# Side-chain substitutions in a minibinder against a GyrI-like protein

A proline set in a helix, with aromatic and polar residues nearby, marks the binding site on the target, a GyrI-like small molecule binding domain-containing protein from Pseudomonadota. The binder is a 63-residue miniprotein that meets this site with two helices.

Target sequence: MKKHWLPFLLAFVLPLILTYWWWGGFNKASFEIAQRGPYHYAYMTQKGDYSKLPDKQQEVLGRLRQQGVAVGTPITLLLNDARTTPKRDWVAQTGYLVDAHARVSEPLAIGDVPARLALVVKVKAQLLLAPGKAYSALMDYLDEHHMQFRQPTVELYQNGVLTVEMNL

Starting binder sequence: QIEEIEEKIYLTSLKLHYHMYELEYGKDAREDDDEDEDIEDMIMIFIHLIEVFFLAFQLFLAQ

All structures and binding outcomes here are computational predictions, and none has been measured. Each variant is compared with the template, the best design up to that point.

## Tyr10→Leu and Leu11→Glu

In the binder's first helix, Tyr10 hydrogen-bonds to target Gln57 and rests against Pro74, Leu127 and Tyr157, while binder Leu11 touches target Gln58. What happens when they become leucine and glutamate, respectively?

Result: The variant ranks lower and is set aside. Neither new side chain can be placed reliably. Losing the ring or adding a charge could each be costly, but their effects cannot be separated.

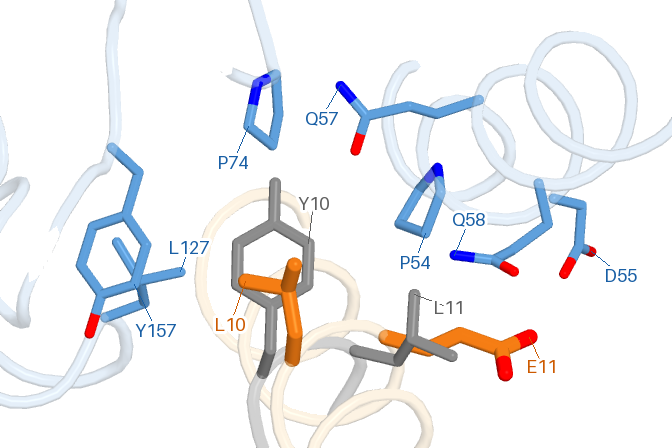
Tyr10→Leu and Leu11→Glu, with old side chains in gray, new ones in orange and target residues, including Gln57, Gln58 and Tyr157, in blue. Only one of the repeated predictions is pictured each time, with dashes for its possible hydrogen bonds; a bond that most other predictions lack is treated as absent in the text.

## Ala56→Tyr

Ala56, in the binder's second helix, has no consistent contact with the target. How does tyrosine fare here?

Result: The substitution is predicted to strengthen binding and enters the template. Tyr56 lies against target Trp22, probably spanning a gap that alanine cannot. Among other shifts, binder Ser13 gains a hydrogen bond to target Gln126.

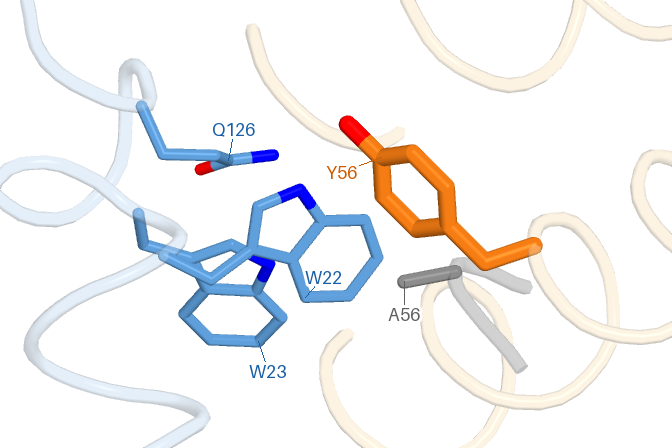
Ala56→Tyr beside target Trp22, Trp23 and Gln126.

## Leu11→Phe

Binder Leu11 touches target Pro54 and Gln58 in this template. What does phenylalanine do in its place?

Result: The modelled interface improves, and Phe11 is kept. Its ring lies along target Gln57, Gln58 and Leu61, suggesting that a broad, flat side chain covers this helical surface better.

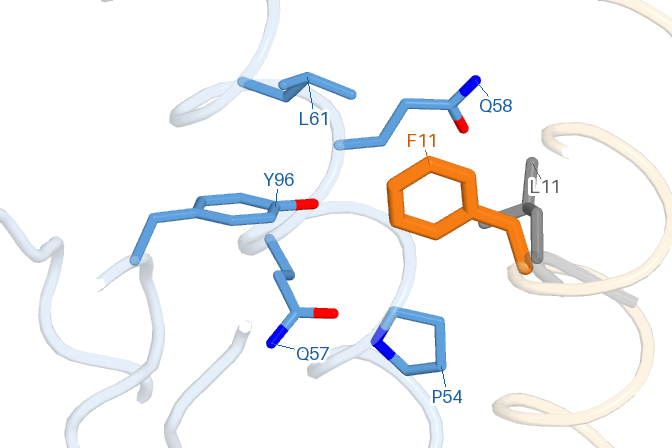
Leu11→Phe with target Pro54, Gln57, Gln58 and Leu61.

## Tyr56→Ile

Binder Tyr56 rests on target Trp22. How does isoleucine compare?

Result: Isoleucine is disfavored by the calculation, so Tyr56 stays. Ile56 finds no lasting partner, and binder Val52 loses contact with target Trp23. Like alanine, isoleucine seems to lack the reach or the aromatic face that suits the tryptophan.

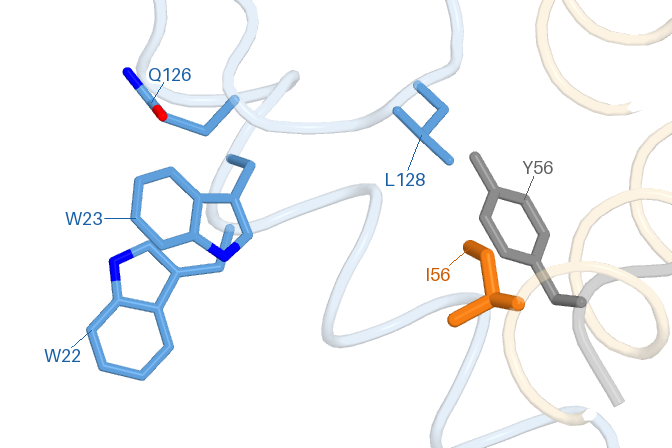
Tyr56→Ile near target Trp22 and Trp23.

## Phe11→Leu and Leu14→Ile

Binder Phe11 covers target Gln57, Gln58 and Leu61, and binder Leu14 touches target Pro54 and Leu127. What follows from leucine at 11 and isoleucine at 14?

Result: This variant is predicted to bind more weakly and is dropped. Leu11 retains only Gln58, Ile14 keeps the same partners, and binder Lys15 loses its salt bridge to target Asp55. The earlier comparison at position 11 points to the missing ring, though Ile14 may contribute.

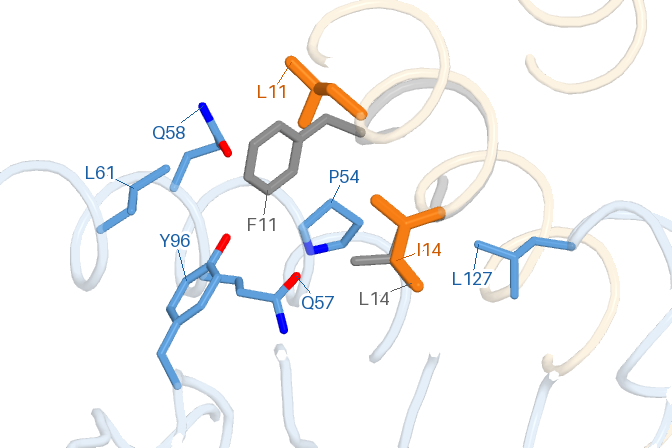
Phe11→Leu and Leu14→Ile with target Pro54, Gln58, Leu61 and Leu127.

## Tyr18→Met and Val52→Leu

Binder Tyr18 sits against target Tyr50, Leu53 and Pro54 and hydrogen-bonds to Glu155, while binder Val52 touches target Trp23. What is the effect of methionine at 18 with leucine at 52?

Result: The pair ranks higher, and both substitutions join the template. Each keeps its nonpolar partners, although binder positions 17 and 18 lose their hydrogen bonds to target Glu155. Flexible methionine may fit more easily, or leucine may cover the tryptophan better; neither can be credited alone.

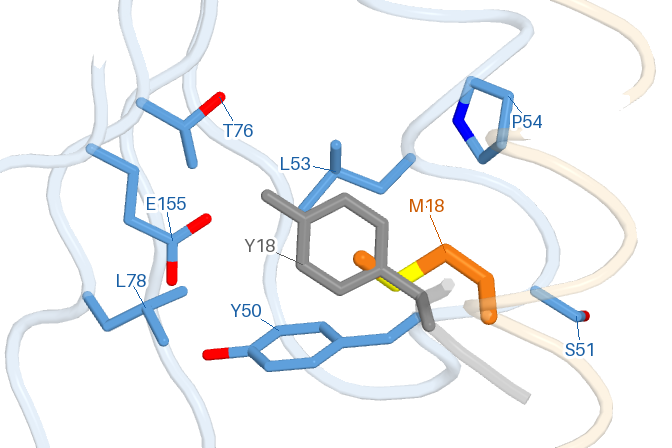
Tyr18→Met among target Tyr50, Leu53, Pro54 and Glu155.

## Ser13→Ala

Binder Ser13 hydrogen-bonds to target Gln126 and touches Leu127. What happens when alanine removes its hydroxyl?

Result: Predicted binding is essentially unchanged, and the template keeps serine. Ala13 still touches Leu127, so the lost hydrogen bond appears to matter little.

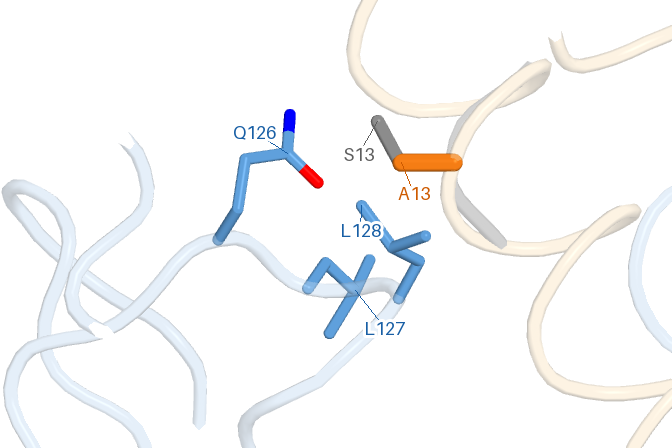
Ser13→Ala beside target Gln126, Leu127 and Leu128.

## Glu7→Val

Early in the first helix, binder Glu7 forms a salt bridge with target Arg65 and leans on Leu61. How does valine fare?

Result: The modelled interface deteriorates sharply, and Glu7 stays. Val7 only grazes Leu61 and cannot pair with the arginine. Both the charge and the length of glutamate probably count, and valine is also less suited to a helix.

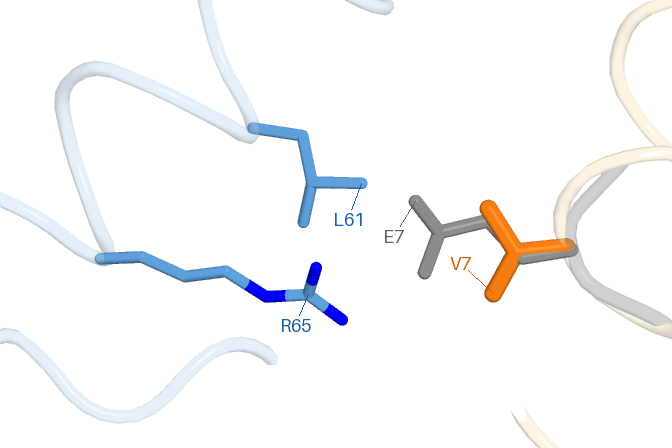
Glu7→Val with target Leu61 and Arg65.

## His17→Met and Tyr21→Phe

Binder His17 contacts target Leu128 and Pro131, and binder Tyr21 meets target Tyr50, Ala82 and Trp90. What if they become methionine and phenylalanine, respectively?

Result: The calculation disfavors the pair, and neither is kept. Both new residues hold the same partners, but binder Glu22 loses contact with target Asp49, as does binder Tyr25 with target Ala82. Removing polar groups may shift this end of the helix, though the substitution responsible is unknown.

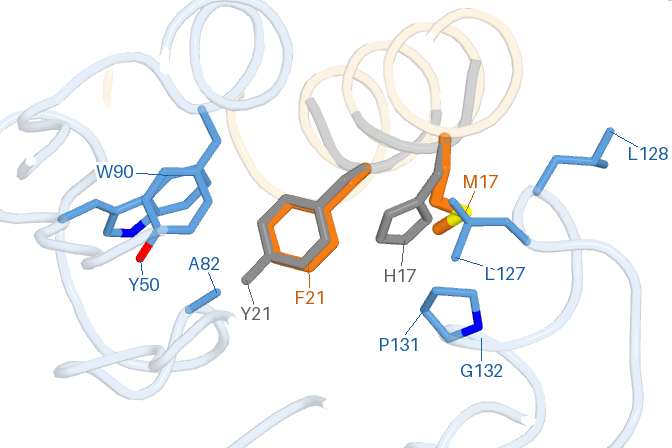
His17→Met and Tyr21→Phe with target Tyr50, Trp90, Leu128 and Pro131.

## Met18→Arg

Binder Met18 nestles against target Tyr50, Leu53 and Pro54. How does arginine compare?

Result: Arginine is predicted to weaken binding, so Met18 remains. Arg18 keeps those partners, adds target Ser51 and forms a salt bridge with Glu155. Stripping water from a charge in this largely nonpolar spot may cost more than the bridge returns.

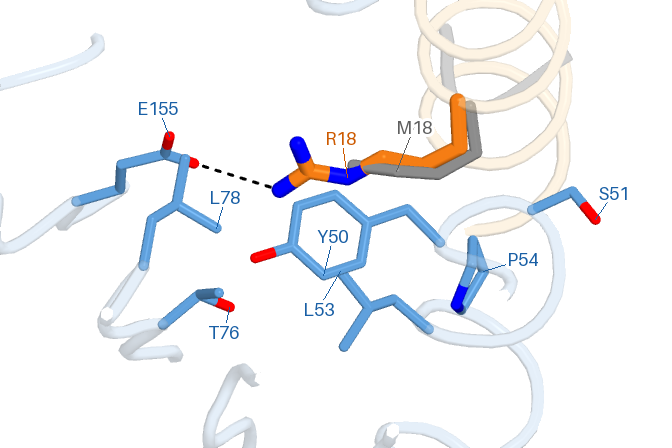
Met18→Arg among target Tyr50, Ser51, Leu53, Pro54 and Glu155.

## Ile9→Val

Binder Ile9 only brushes target Gln126. What does shortening it to valine do?

Result: The variant ranks lower, and isoleucine stays. Val9 makes the same faint contact, so the contacts do not explain the difference.

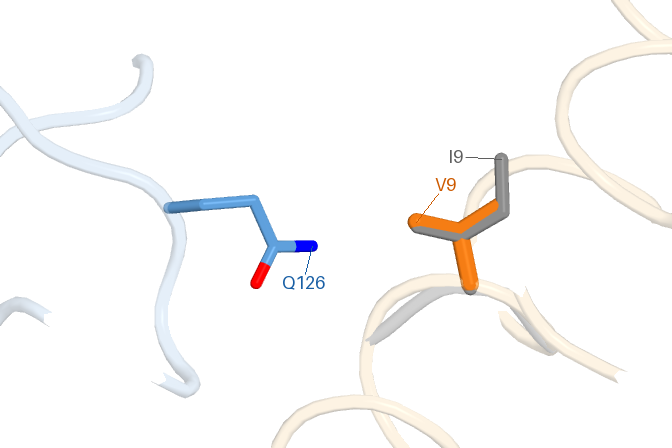
Ile9→Val near target Gln126.

## Leu16→Ile

Binder Leu16 lies against Leu128 in a target loop. How does its isomer, isoleucine, fare?

Result: The variant is predicted to bind more tightly and becomes the template. Ile16 touches the same leucine. Its branching may fit more closely, but the contacts offer no clear reason.

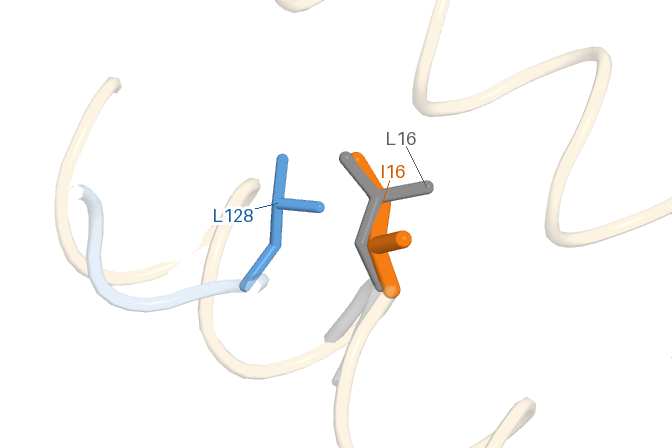
Leu16→Ile beside target Leu128.

## His17→Tyr

Binder His17 rests on target Leu128 and Pro131. What changes with tyrosine?

Result: The ranking is about the same, and His17 is retained. Tyr17 keeps Pro131, gives up Leu128 and hydrogen-bonds to target Glu155, so gain and loss may cancel.

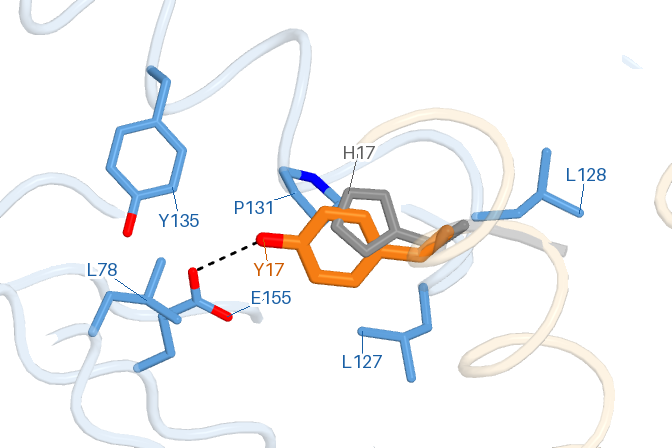
His17→Tyr with target Leu128, Pro131 and Glu155.

## Ser13→Phe

Binder Ser13 sits against target Leu127 and hydrogen-bonds to Gln126. What does phenylalanine do here?

Result: The modelled interface deteriorates, and serine stays. Phe13 reaches target Ala125, Pro131, Tyr157 and Leu162. However, binder Tyr10 and Leu14 lose target Leu127, and binder Ile16 loses target Leu128. Since alanine is tolerated, the likely problem is bulk that pries neighbors off this loop.

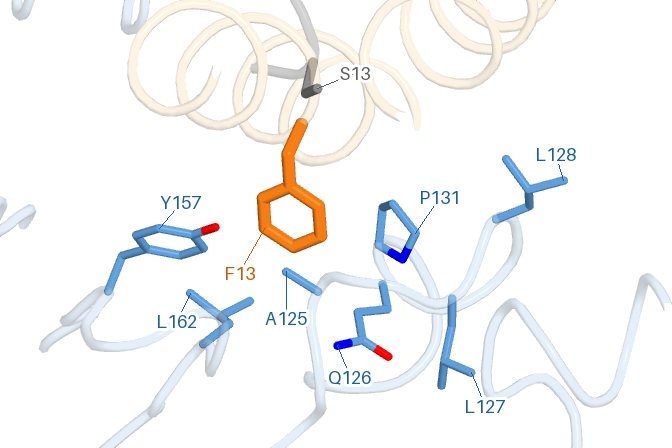
Ser13→Phe among target Ala125, Leu127, Pro131, Tyr157 and Leu162.

## Leu14→Met

Binder Leu14 spans target Pro54 and Leu127. How does methionine compare?

Result: The calculation shows no clear preference, and Leu14 remains. Met14 keeps both partners and adds target Leu53 and Gln57. The cost of ordering a flexible chain may offset the wider contact.

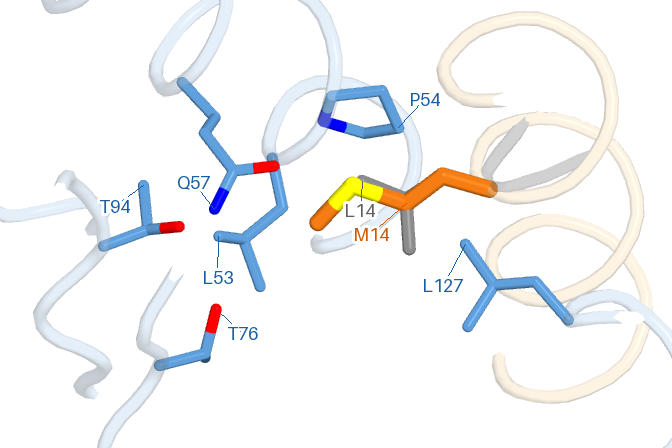
Leu14→Met with target Leu53, Pro54, Gln57 and Leu127.

## Ile9→Asn

Binder Ile9 makes only glancing contact with target Gln126. What is the effect of polar asparagine?

Result: Binding is predicted to weaken greatly, so Ile9 is kept. The placement of Asn9 is uncertain, leaving no contacts to interpret. As valine also ranks lower, isoleucine may support the binder's own structure through its nonpolar bulk and greater tendency to form a helix.

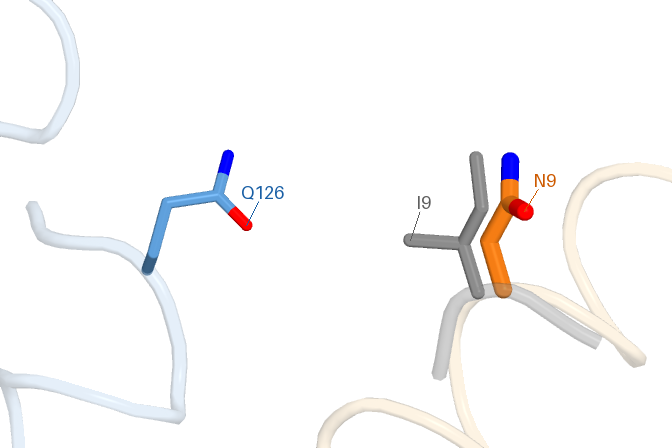
Ile9→Asn near target Gln126.

## Phe53→Ala

In the second helix, binder Phe53 lies against target Thr19 and Trp23. What happens when it is trimmed to alanine?

Result: Predicted binding holds about level, and the template keeps Phe53. Ala53 has no stable target contact, and binder Leu49 also loses target Trp23. These contacts seem dispensable, perhaps because binder Leu52 and Tyr56 still cover the tryptophans.

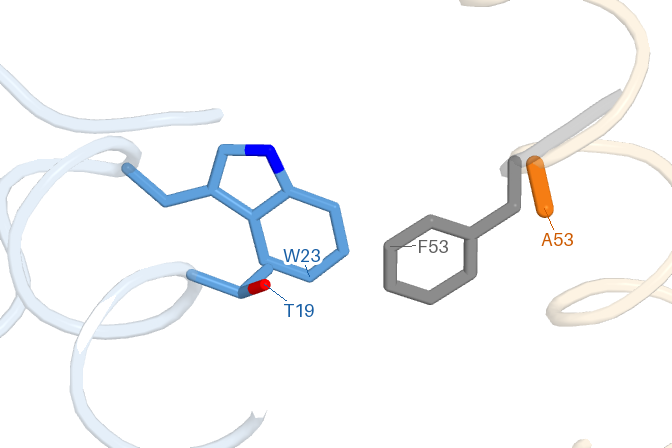
Phe53→Ala beside target Thr19 and Trp23.

## Glu22→Met

Binder Glu22 forms a salt bridge with target Lys87 and hydrogen-bonds to the backbone of Tyr50 and Ser51, but also touches the like-charged Asp49. How does methionine fare?

Result: The two rank about equally, and Glu22 stays. Met22 contacts the same residues and target Trp90. Added nonpolar contact and relief from repulsion may balance the lost polar bonds.

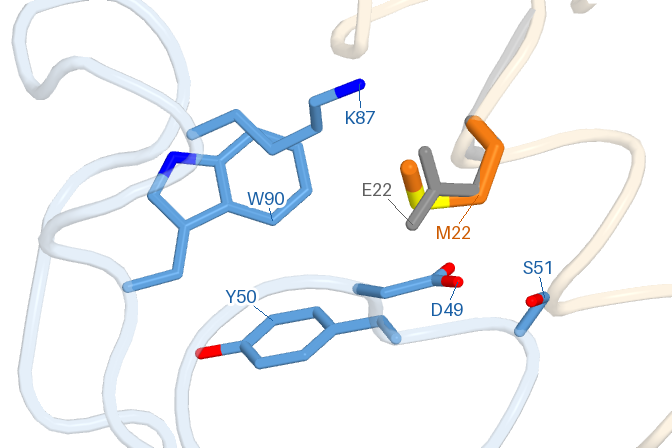
Glu22→Met with target Asp49, Tyr50, Ser51, Lys87 and Trp90.

## The final design and what the target wants

The best design carries Leu11→Phe, Leu16→Ile, Tyr18→Met, Val52→Leu and Ala56→Tyr, and it ranks far higher than the start.

Final binder sequence: QIEEIEEKIYFTSLKIHMHMYELEYGKDAREDDDEDEDIEDMIMIFIHLIELFFLYFQLFLAQ

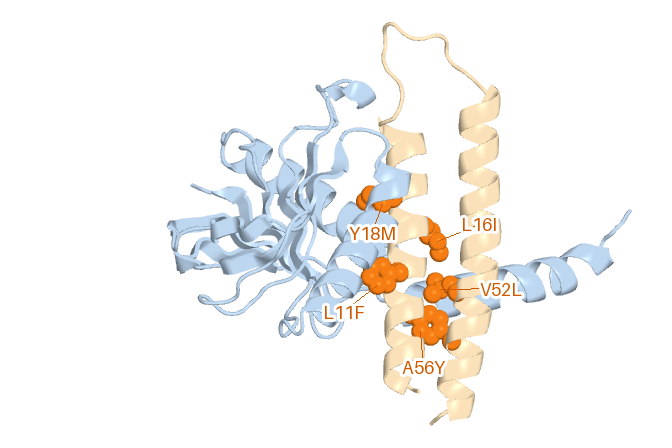
The final complex, with the target in pale blue, the binder in pale orange and side chains that differ from the start as orange spheres.

The predictions favor a first helix that carries most of the interface. It presents glutamate at 7 to target Arg65, tyrosine at 10 to target Gln57 and Leu127, and phenylalanine at 11 to target Gln58 and Leu61. Along the target loop containing Leu127, they favor a small residue at 13, leucine or methionine at 14 and isoleucine at 16. Methionine suits position 18, against target Pro54, although its advantage over tyrosine is seen only together with binder Leu52. Binder Tyr21 and Tyr25 extend the interface to target Trp90.

On the second helix, the calculation prefers tyrosine at 56 against target Trp22, with binder Leu52 beside target Trp23. There is latitude at binder positions 17, 22 and 53, which tolerate tyrosine, methionine and alanine, respectively.

The predictions argue against valine at 7, a smaller or polar residue at 9, a bulky ring at 13, arginine at 18 and short aliphatic side chains at 56. They favor side chains that fit without displacing their neighbors, and an added contact or salt bridge does not by itself ensure a higher rank.